# Mutating a minibinder against a FimT family protein

Our target was a pilus assembly FimT family protein from Photobacterium leiognathi.

Target sequence: MAAPSFNNLFASNTMKRTSTELRGLIVAAKSEAVMRGTDVYLHTIGLTSTKTLTDNWCLIATTDATITDCDHSNVLYKVDGSQMTGLNIQRHDSYATIRIDKMNGQPDFNNSALPIDWITFEKESGKAPIYPL

Starting minibinder: SMLVDMVKAELKENLSFVESKVREAKKLSASLRGIILSRLKNDMEFAEDALKYVEEEVDDPEDVEELAEFVKEIKKELKKVRKKVLS

A model of the two together, with the target as the first chain:
Amino acid sequence: MAAPSFNNLFASNTMKRTSTELRGLIVAAKSEAVMRGTDVYLHTIGLTSTKTLTDNWCLIATTDATITDCDHSNVLYKVDGSQMTGLNIQRHDSYATIRIDKMNGQPDFNNSALPIDWITFEKESGKAPIYPL
Amino acid sequence: SMLVDMVKAELKENLSFVESKVREAKKLSASLRGIILSRLKNDMEFAEDALKYVEEEVDDPEDVEELAEFVKEIKKELKKVRKKVLS
Repeated sequence: MAAPSFNNLFASNTMKRTSTELRGLIVAAKSEAVMRGTDVYLHTIGLTSTKTLTDNWCLIATTDATITDCDHSNVLYKVDGSQMTGLNIQRHDSYATIRIDKMNGQPDFNNSALPIDWITFEKESGKAPIYPL
Repeated sequence: SMLVDMVKAELKENLSFVESKVREAKKLSASLRGIILSRLKNDMEFAEDALKYVEEEVDDPEDVEELAEFVKEIKKELKKVRKKVLS
């Protein structure tokens, strides 16, 4: 059907943009941890372990182990959900926050060495790529 | 023309966002530079894809000409931002 193809163009653009921003934040956090010689924390705010249609969320990379909201002042990198509207999105049940180890720039999963799918999302009615760390 | 207006608005938003990111960065780290360059590539691709859609699916020469001219200007501005990032 021809009419949905224009909406598909915008949805595809949103999915690609979201994917690029999330990947960019994770890569940057790993690099910053090694360069700074300090742990970097990746926080989710406004996400749960259930896919929810929301744009009221953020992902923040910071040296602070705890934060309370998306307006945190000590921010190395941020992805704001308001720029990625129309996503059904969730984070992994066990990892609202991930610590990136300063020694090797790799995430620490409570003594687990296995990769996990930290953030998953899909455009309304569609499927999103799964983002392993 | 509504479709063209929607595309133009999105292109303006994309440009404004990346200009803001460069302006806010007083010092561009290698990581930040890479993220901005990746975003610029995506913005260029969207502009080209949107124009291609209008050329192929919207058989209206006035809409095609309007968007083609706007995309040309947006790409010019995106290239200016890329030069700042690379310099």

Every structure and binding outcome here was predicted by computation, and none was measured.

## Aspartate in place of Phe46, glutamate in place of Pro61

The binder's Phe46, on helix 2, rested against target Leu9, Phe10 and Asn13, while Pro61, on helix 3, made no lasting contact. This variant was predicted to engage the target far less tightly than the starting design, our first incumbent. No reliable pose emerged, plausibly because a charge suited that greasy patch poorly.

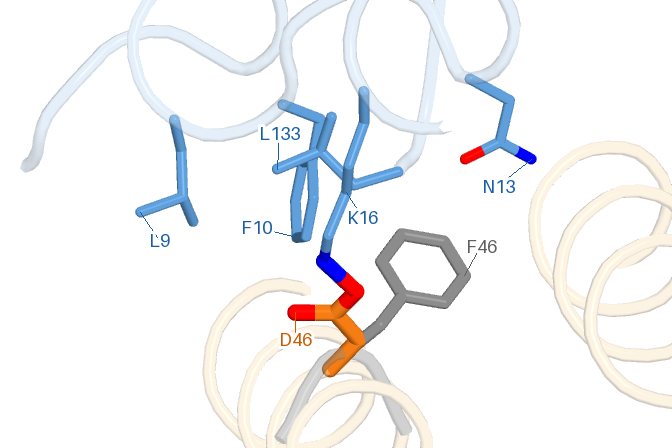
Aspartate (orange) in place of Phe46 (gray), with target residues including Leu9, Phe10 and Asn13 in blue. Dashes in these pictures mark polar contacts in a single prediction; the discussion ignores those that don't recur across predictions.

## Threonine in place of Ile35, glutamine in place of Phe46

This variant changed the same ring along with Ile35, which lay against target Gly24. The computed verdict was strongly detrimental. The binder found no convincing position, suggesting that even uncharged polar groups could not replace this pair's hydrophobic packing.

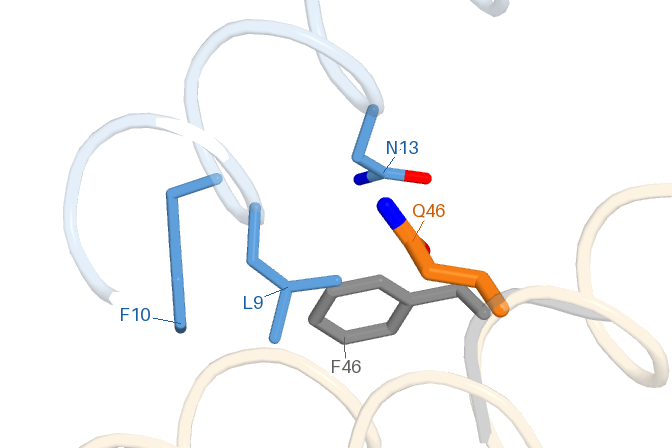
Glutamine in place of Phe46, overlaid on the earlier pose beside target Leu9, Phe10 and Asn13.

## Lysine in place of Phe46, aspartate in place of Tyr53

Two turns beyond Phe46, the binder's Tyr53 covered target Ser5, Phe6 and Leu9. The expected effect on affinity was severely harmful. No dependable pose remained, perhaps because two charges now faced a largely nonpolar surface.

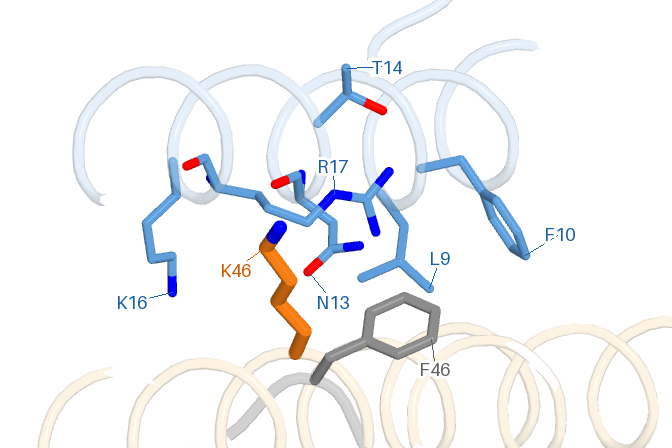
Lysine in place of Phe46, overlaid on the earlier pose near target Leu9, Phe10, Lys16 and Arg17.

## Glutamate in place of Val7, tyrosine in place of Glu45

On binder helix 1, Val7 touched target Phe6 and Phe10; on helix 2, Glu45 paired with target Lys16. Predicted affinity was badly compromised. The placement became uncertain, and either a charge beside the rings or the missing salt bridge could have contributed.

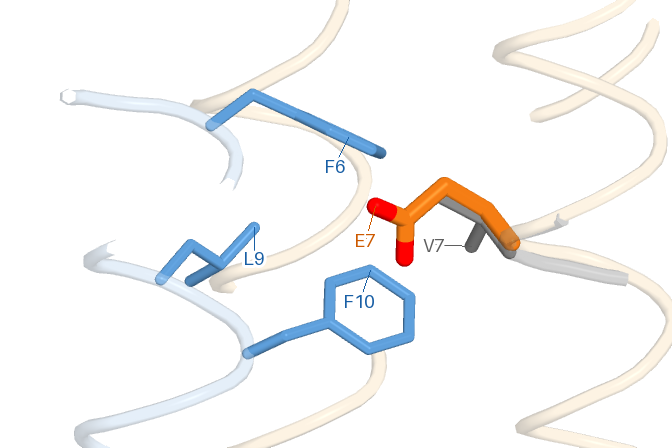
Glutamate in place of Val7, overlaid on the earlier pose beside target Phe6, Leu9 and Phe10.

## Isoleucine in place of Val7, arginine in place of Leu32

Here Val7 changed alongside Leu32, which only grazed target Tyr77. Affinity was estimated to be close to the incumbent's, so neither mutation was kept. Ile7 still met both target rings, suggesting room for a slightly larger hydrophobe. Arg32 hydrogen-bonded to the backbone of target Leu76, while binder Asn42 lost its packing against target Lys16.

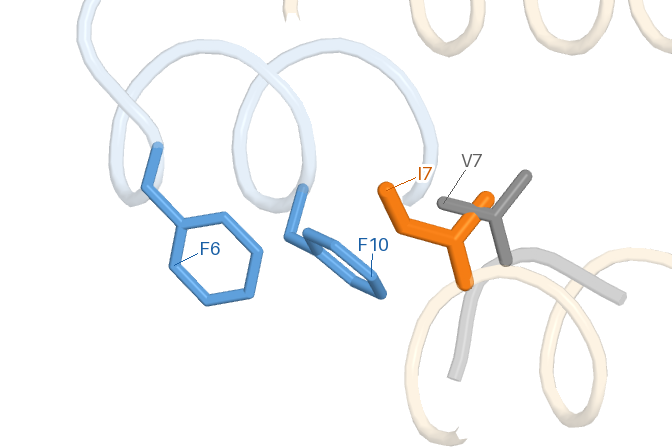
Isoleucine in place of Val7, with target Phe6 and Phe10.

## Isoleucine in place of Val7, arginine in place of Phe46

Both original residues touched target Phe10. This variant was predicted to be a far poorer binder than the incumbent, and it had no trustworthy pose. Since Ile7 had just seemed tolerable, suspicion fell on the charged Arg46.

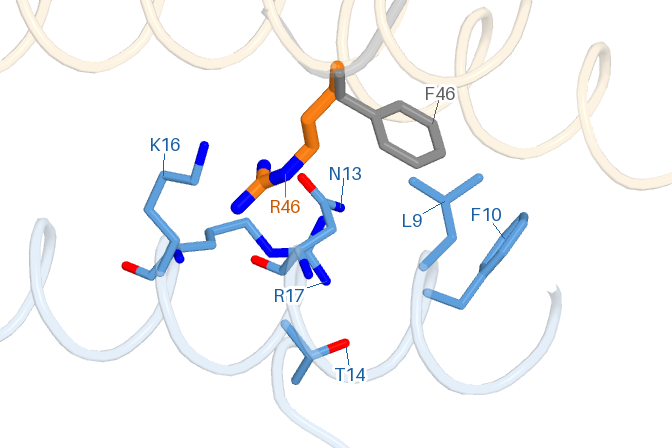
Arginine in place of Phe46, overlaid on the earlier pose near target Leu9, Phe10, Lys16 and Arg17.

## Lysine in place of Glu10, arginine in place of Lys21

On binder helix 1, Glu10 touched target Phe10 and formed a salt bridge with Arg17, while Lys21 had no regular partner. This variant was predicted to bind far more tightly and became the incumbent.

Lys10 packed against target Phe10 and Asn13 and hydrogen-bonded to Thr14, despite Arg17's nearby positive charge. Arg21 paired with target Glu21, lay against Tyr77, and hydrogen-bonded to Tyr77 and the Lys78 backbone. The gains apparently outweighed two lost links, from binder Asn42 to target Thr20 and binder Glu45 to target Lys16, though neither mutation was tested alone.

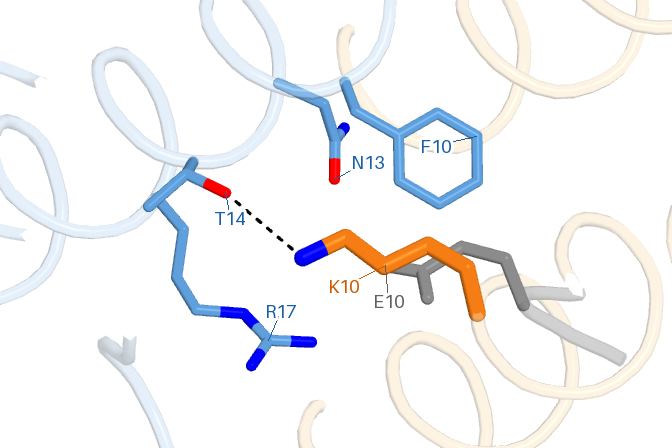
Lysine in place of Glu10, with target Phe10, Asn13, Thr14 and Arg17.

## Leucine in place of Asn14, valine in place of Phe17

The binder's Asn14 hydrogen-bonded to target Asn13 and Arg17, and its Phe17 touched target Glu21 and Gln83. The modelled verdict was heavily detrimental. Leu14 merely leaned on Arg17, and Val17 reached only Gln83. Losing hydrogen bonds and ring surface probably cost more than was recovered when binder Glu45 paired again with target Lys16.

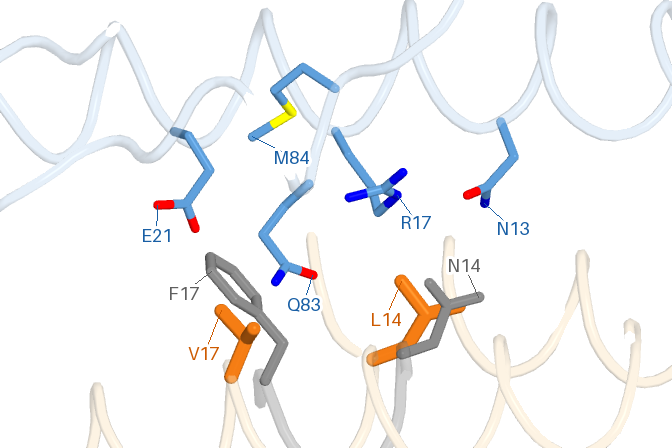
Leucine in place of Asn14 and valine in place of Phe17, near target Asn13, Arg17, Glu21 and Gln83.

## Isoleucine in place of Phe46, glutamine in place of Glu56

Phe46 still sat against target Leu9, Phe10 and Asn13, whereas binder Glu56 had no persistent contact. The predicted effect on affinity was a large loss, with no credible pose. Hydrophobicity alone may have been insufficient without the flat ring, although Gln56 could not be cleared of blame.

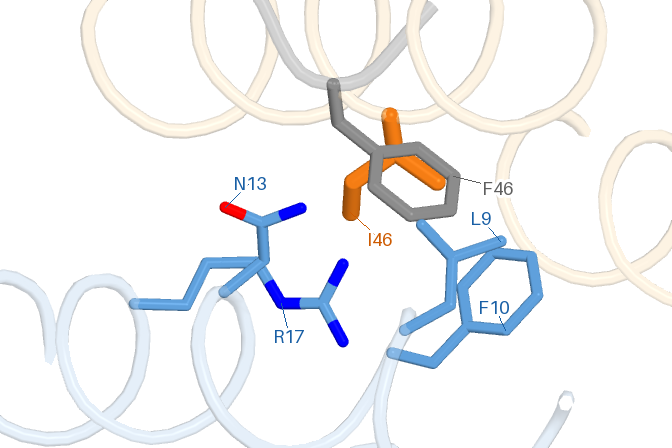
Isoleucine in place of Phe46, with target Leu9, Phe10, Asn13 and Arg17.

## Isoleucine in place of Arg21, aspartate in place of Tyr53

Arg21 held target Glu21, Tyr77 and Lys78, while Tyr53 touched target Ser5 and Phe6. Computed affinity was severely compromised, and the pose was unresolved. A carboxylate beside Phe6 was one plausible cause, but the two mutations could not be separated.

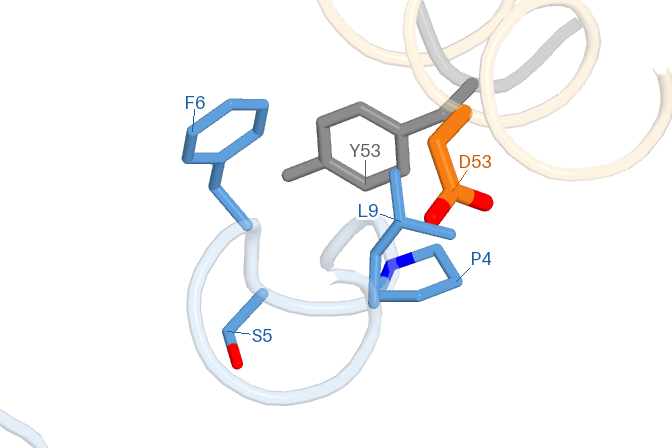
Aspartate in place of Tyr53, with target Pro4, Ser5, Phe6 and Leu9.

## Alanine in place of Ile35, histidine in place of Glu56

In this incumbent, Ile35 nestled among target Thr20, Arg23, Gly24 and Val27; binder Glu56 remained unengaged. The variant's affinity was estimated to be far lower, with no secure placement. Glycine leaves a hollow on a helix surface, and alanine was perhaps too small to fill it.

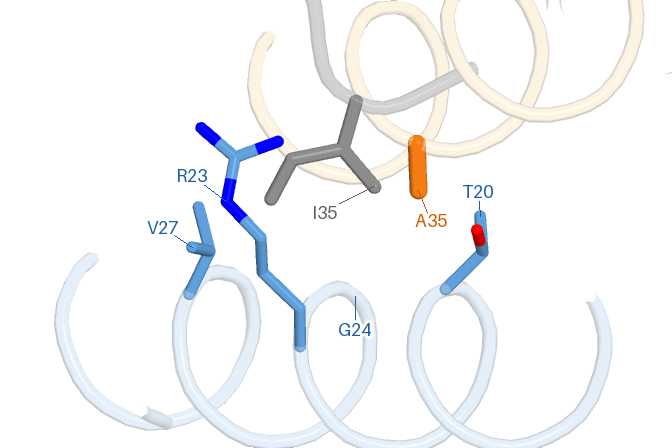
Alanine in place of Ile35, with target Thr20, Arg23, Gly24 and Val27.

## Valine in place of Arg21, valine in place of Leu32

Arg21 had its network around target Tyr77, and Leu32 now touched target Gly24. Modelling made this a much poorer binder than the incumbent. Without a reliable pose, contacts could not explain why, though valine's low helix propensity or shorter reach at position 32 might have mattered.

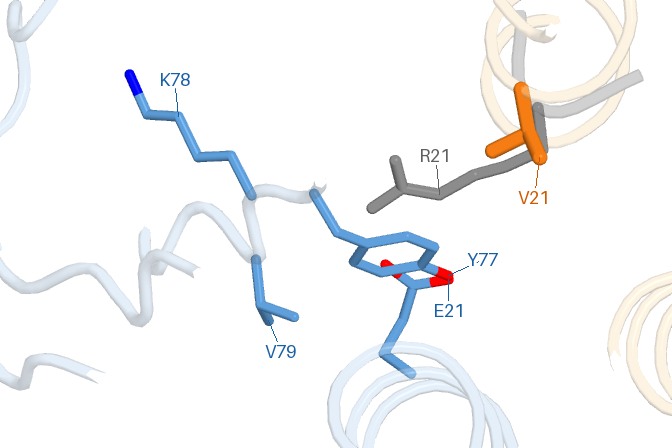
Valine in place of Arg21, overlaid on the earlier pose beside target Glu21, Tyr77, Lys78 and Val79.

## Phenylalanine in place of Leu3, glutamate in place of Ser38

Leu3, on binder helix 1, touched target Phe6, and Ser38, on helix 2, just brushed target Thr20 and Arg23. This variant was predicted to engage the target more tightly, and both mutations were carried forward. Phe3 kept the Phe6 contact, while Glu38 packed against Thr20 and formed a salt bridge with Arg23. That charge pairing offered a plausible reason, though the larger ring might also have helped.

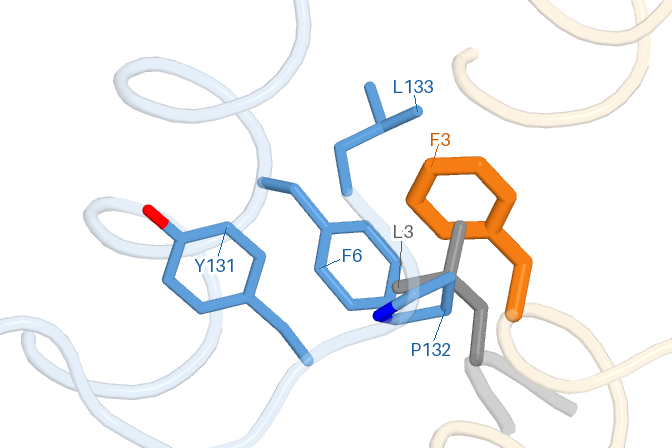
Phenylalanine in place of Leu3, with target Phe6, Tyr131, Pro132 and Leu133.

## Asparagine in place of Glu38, asparagine in place of Tyr53

These mutations replaced partners of target Arg23 and Phe6, respectively. The predicted verdict was sharply detrimental. The binder adopted a different pose, with Asn38 unengaged and Asn53 hydrogen-bonded to the backbone of target Leu9. Removing both a salt bridge and aromatic packing may have unseated helix 2.

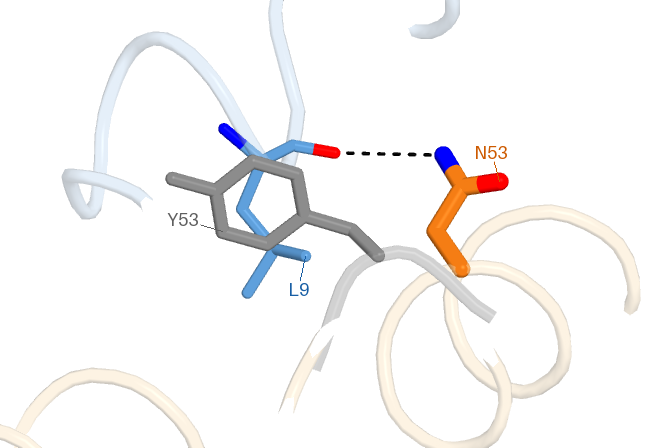
Asparagine in place of Tyr53 beside target Leu9, with the old binder overlaid on the new pose.

## Glutamine in place of Val7, tyrosine in place of Phe17

Val7 met target Phe6 and Phe10, while Phe17 lay across target Arg17, Glu21 and Gln83. The expected effect on affinity was a steep decline. Gln7 lost Phe6, and Tyr17 hydrogen-bonded to Glu21 but left Arg17.

Elsewhere, binder Lys10 lost its hydrogen bond to target Thr14. Binder Arg39 lost its hydrogen bond to target Thr20 and its packing against Glu21, and approached the like-charged Arg17. The added polarity seemed to disturb neighboring contacts too.

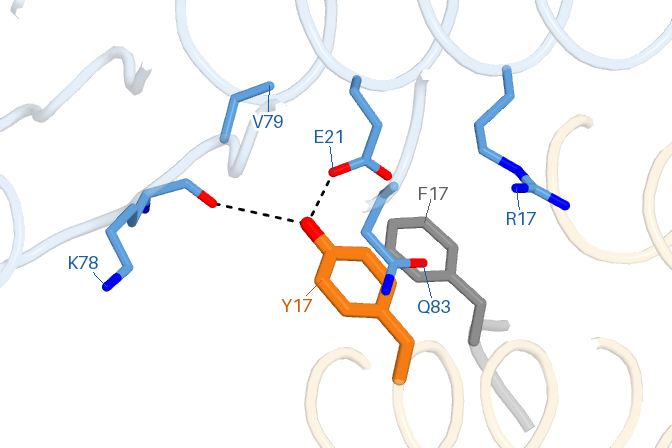
Tyrosine in place of Phe17, near target Arg17, Glu21 and Gln83.

## Leucine in place of Phe3, alanine in place of Arg21

Phe3 touched target Phe6, and Arg21 still engaged target Glu21, Tyr77 and Lys78. Predicted binding was on par with the incumbent, which stayed. Leu3 kept the Phe6 contact, while Ala21 had no stable partner, so the contacts did not explain the tie. Unless the mutations offset each other, neither Phe3 nor Arg21 was essential, hinting that Lys10 and Glu38 mattered more in the earlier gains.

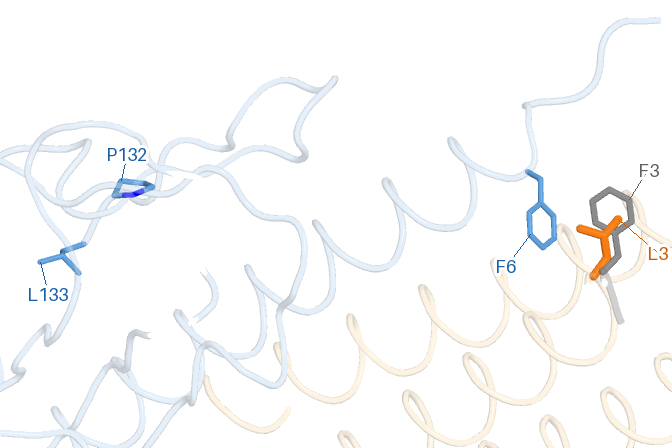
Leucine in place of Phe3, with target Phe6, Pro132 and Leu133.

## The final design and what the predictions favored

The best design carried phenylalanine in place of Leu3, lysine in place of Glu10, arginine in place of Lys21 and glutamate in place of Ser38. It was predicted to bind far better than the start.

Final sequence: SMFVDMVKAKLKENLSFVESRVREAKKLSASLRGIILERLKNDMEFAEDALKYVEEEVDDPEDVEELAEFVKEIKKELKKVRKKVLS

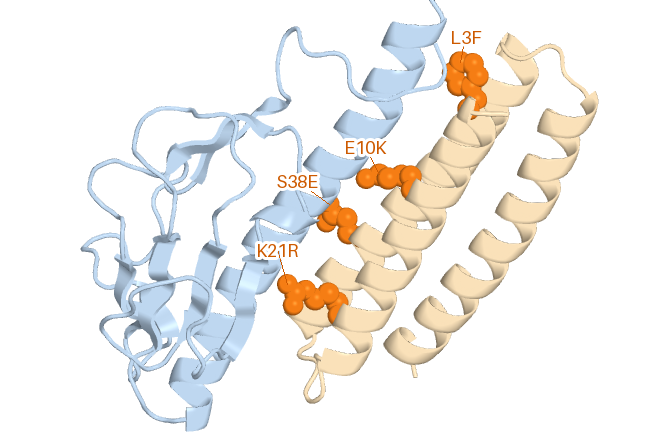
The final complex, with the target pale blue, the binder pale orange and the mutated side chains as orange spheres.

So what did this target want? The predictions favored hydrophobic cover over its Phe6, Leu9 and Phe10: phenylalanine at binder position 46, tyrosine at 53, valine or isoleucine at 7, and leucine or phenylalanine at 3. Near target Gly24 and Val27, they favored isoleucine's bulk at 35.

Between those patches, they favored matched polar partners: lysine at 10 for target Asn13 and Thr14, asparagine at 14 for target Asn13 and Arg17, and glutamate at 38 for target Arg23. Binder Phe17 and Arg39 both met target Glu21, whereas Arg21 appeared dispensable despite its many contacts.

The changes to avoid, each seen only within paired mutations, were replacing Phe46, putting charged or amide side chains at 7 or 53, shrinking 35, placing leucine at 14 or valine or tyrosine at 17, and introducing beta-branched residues at 21 or 32.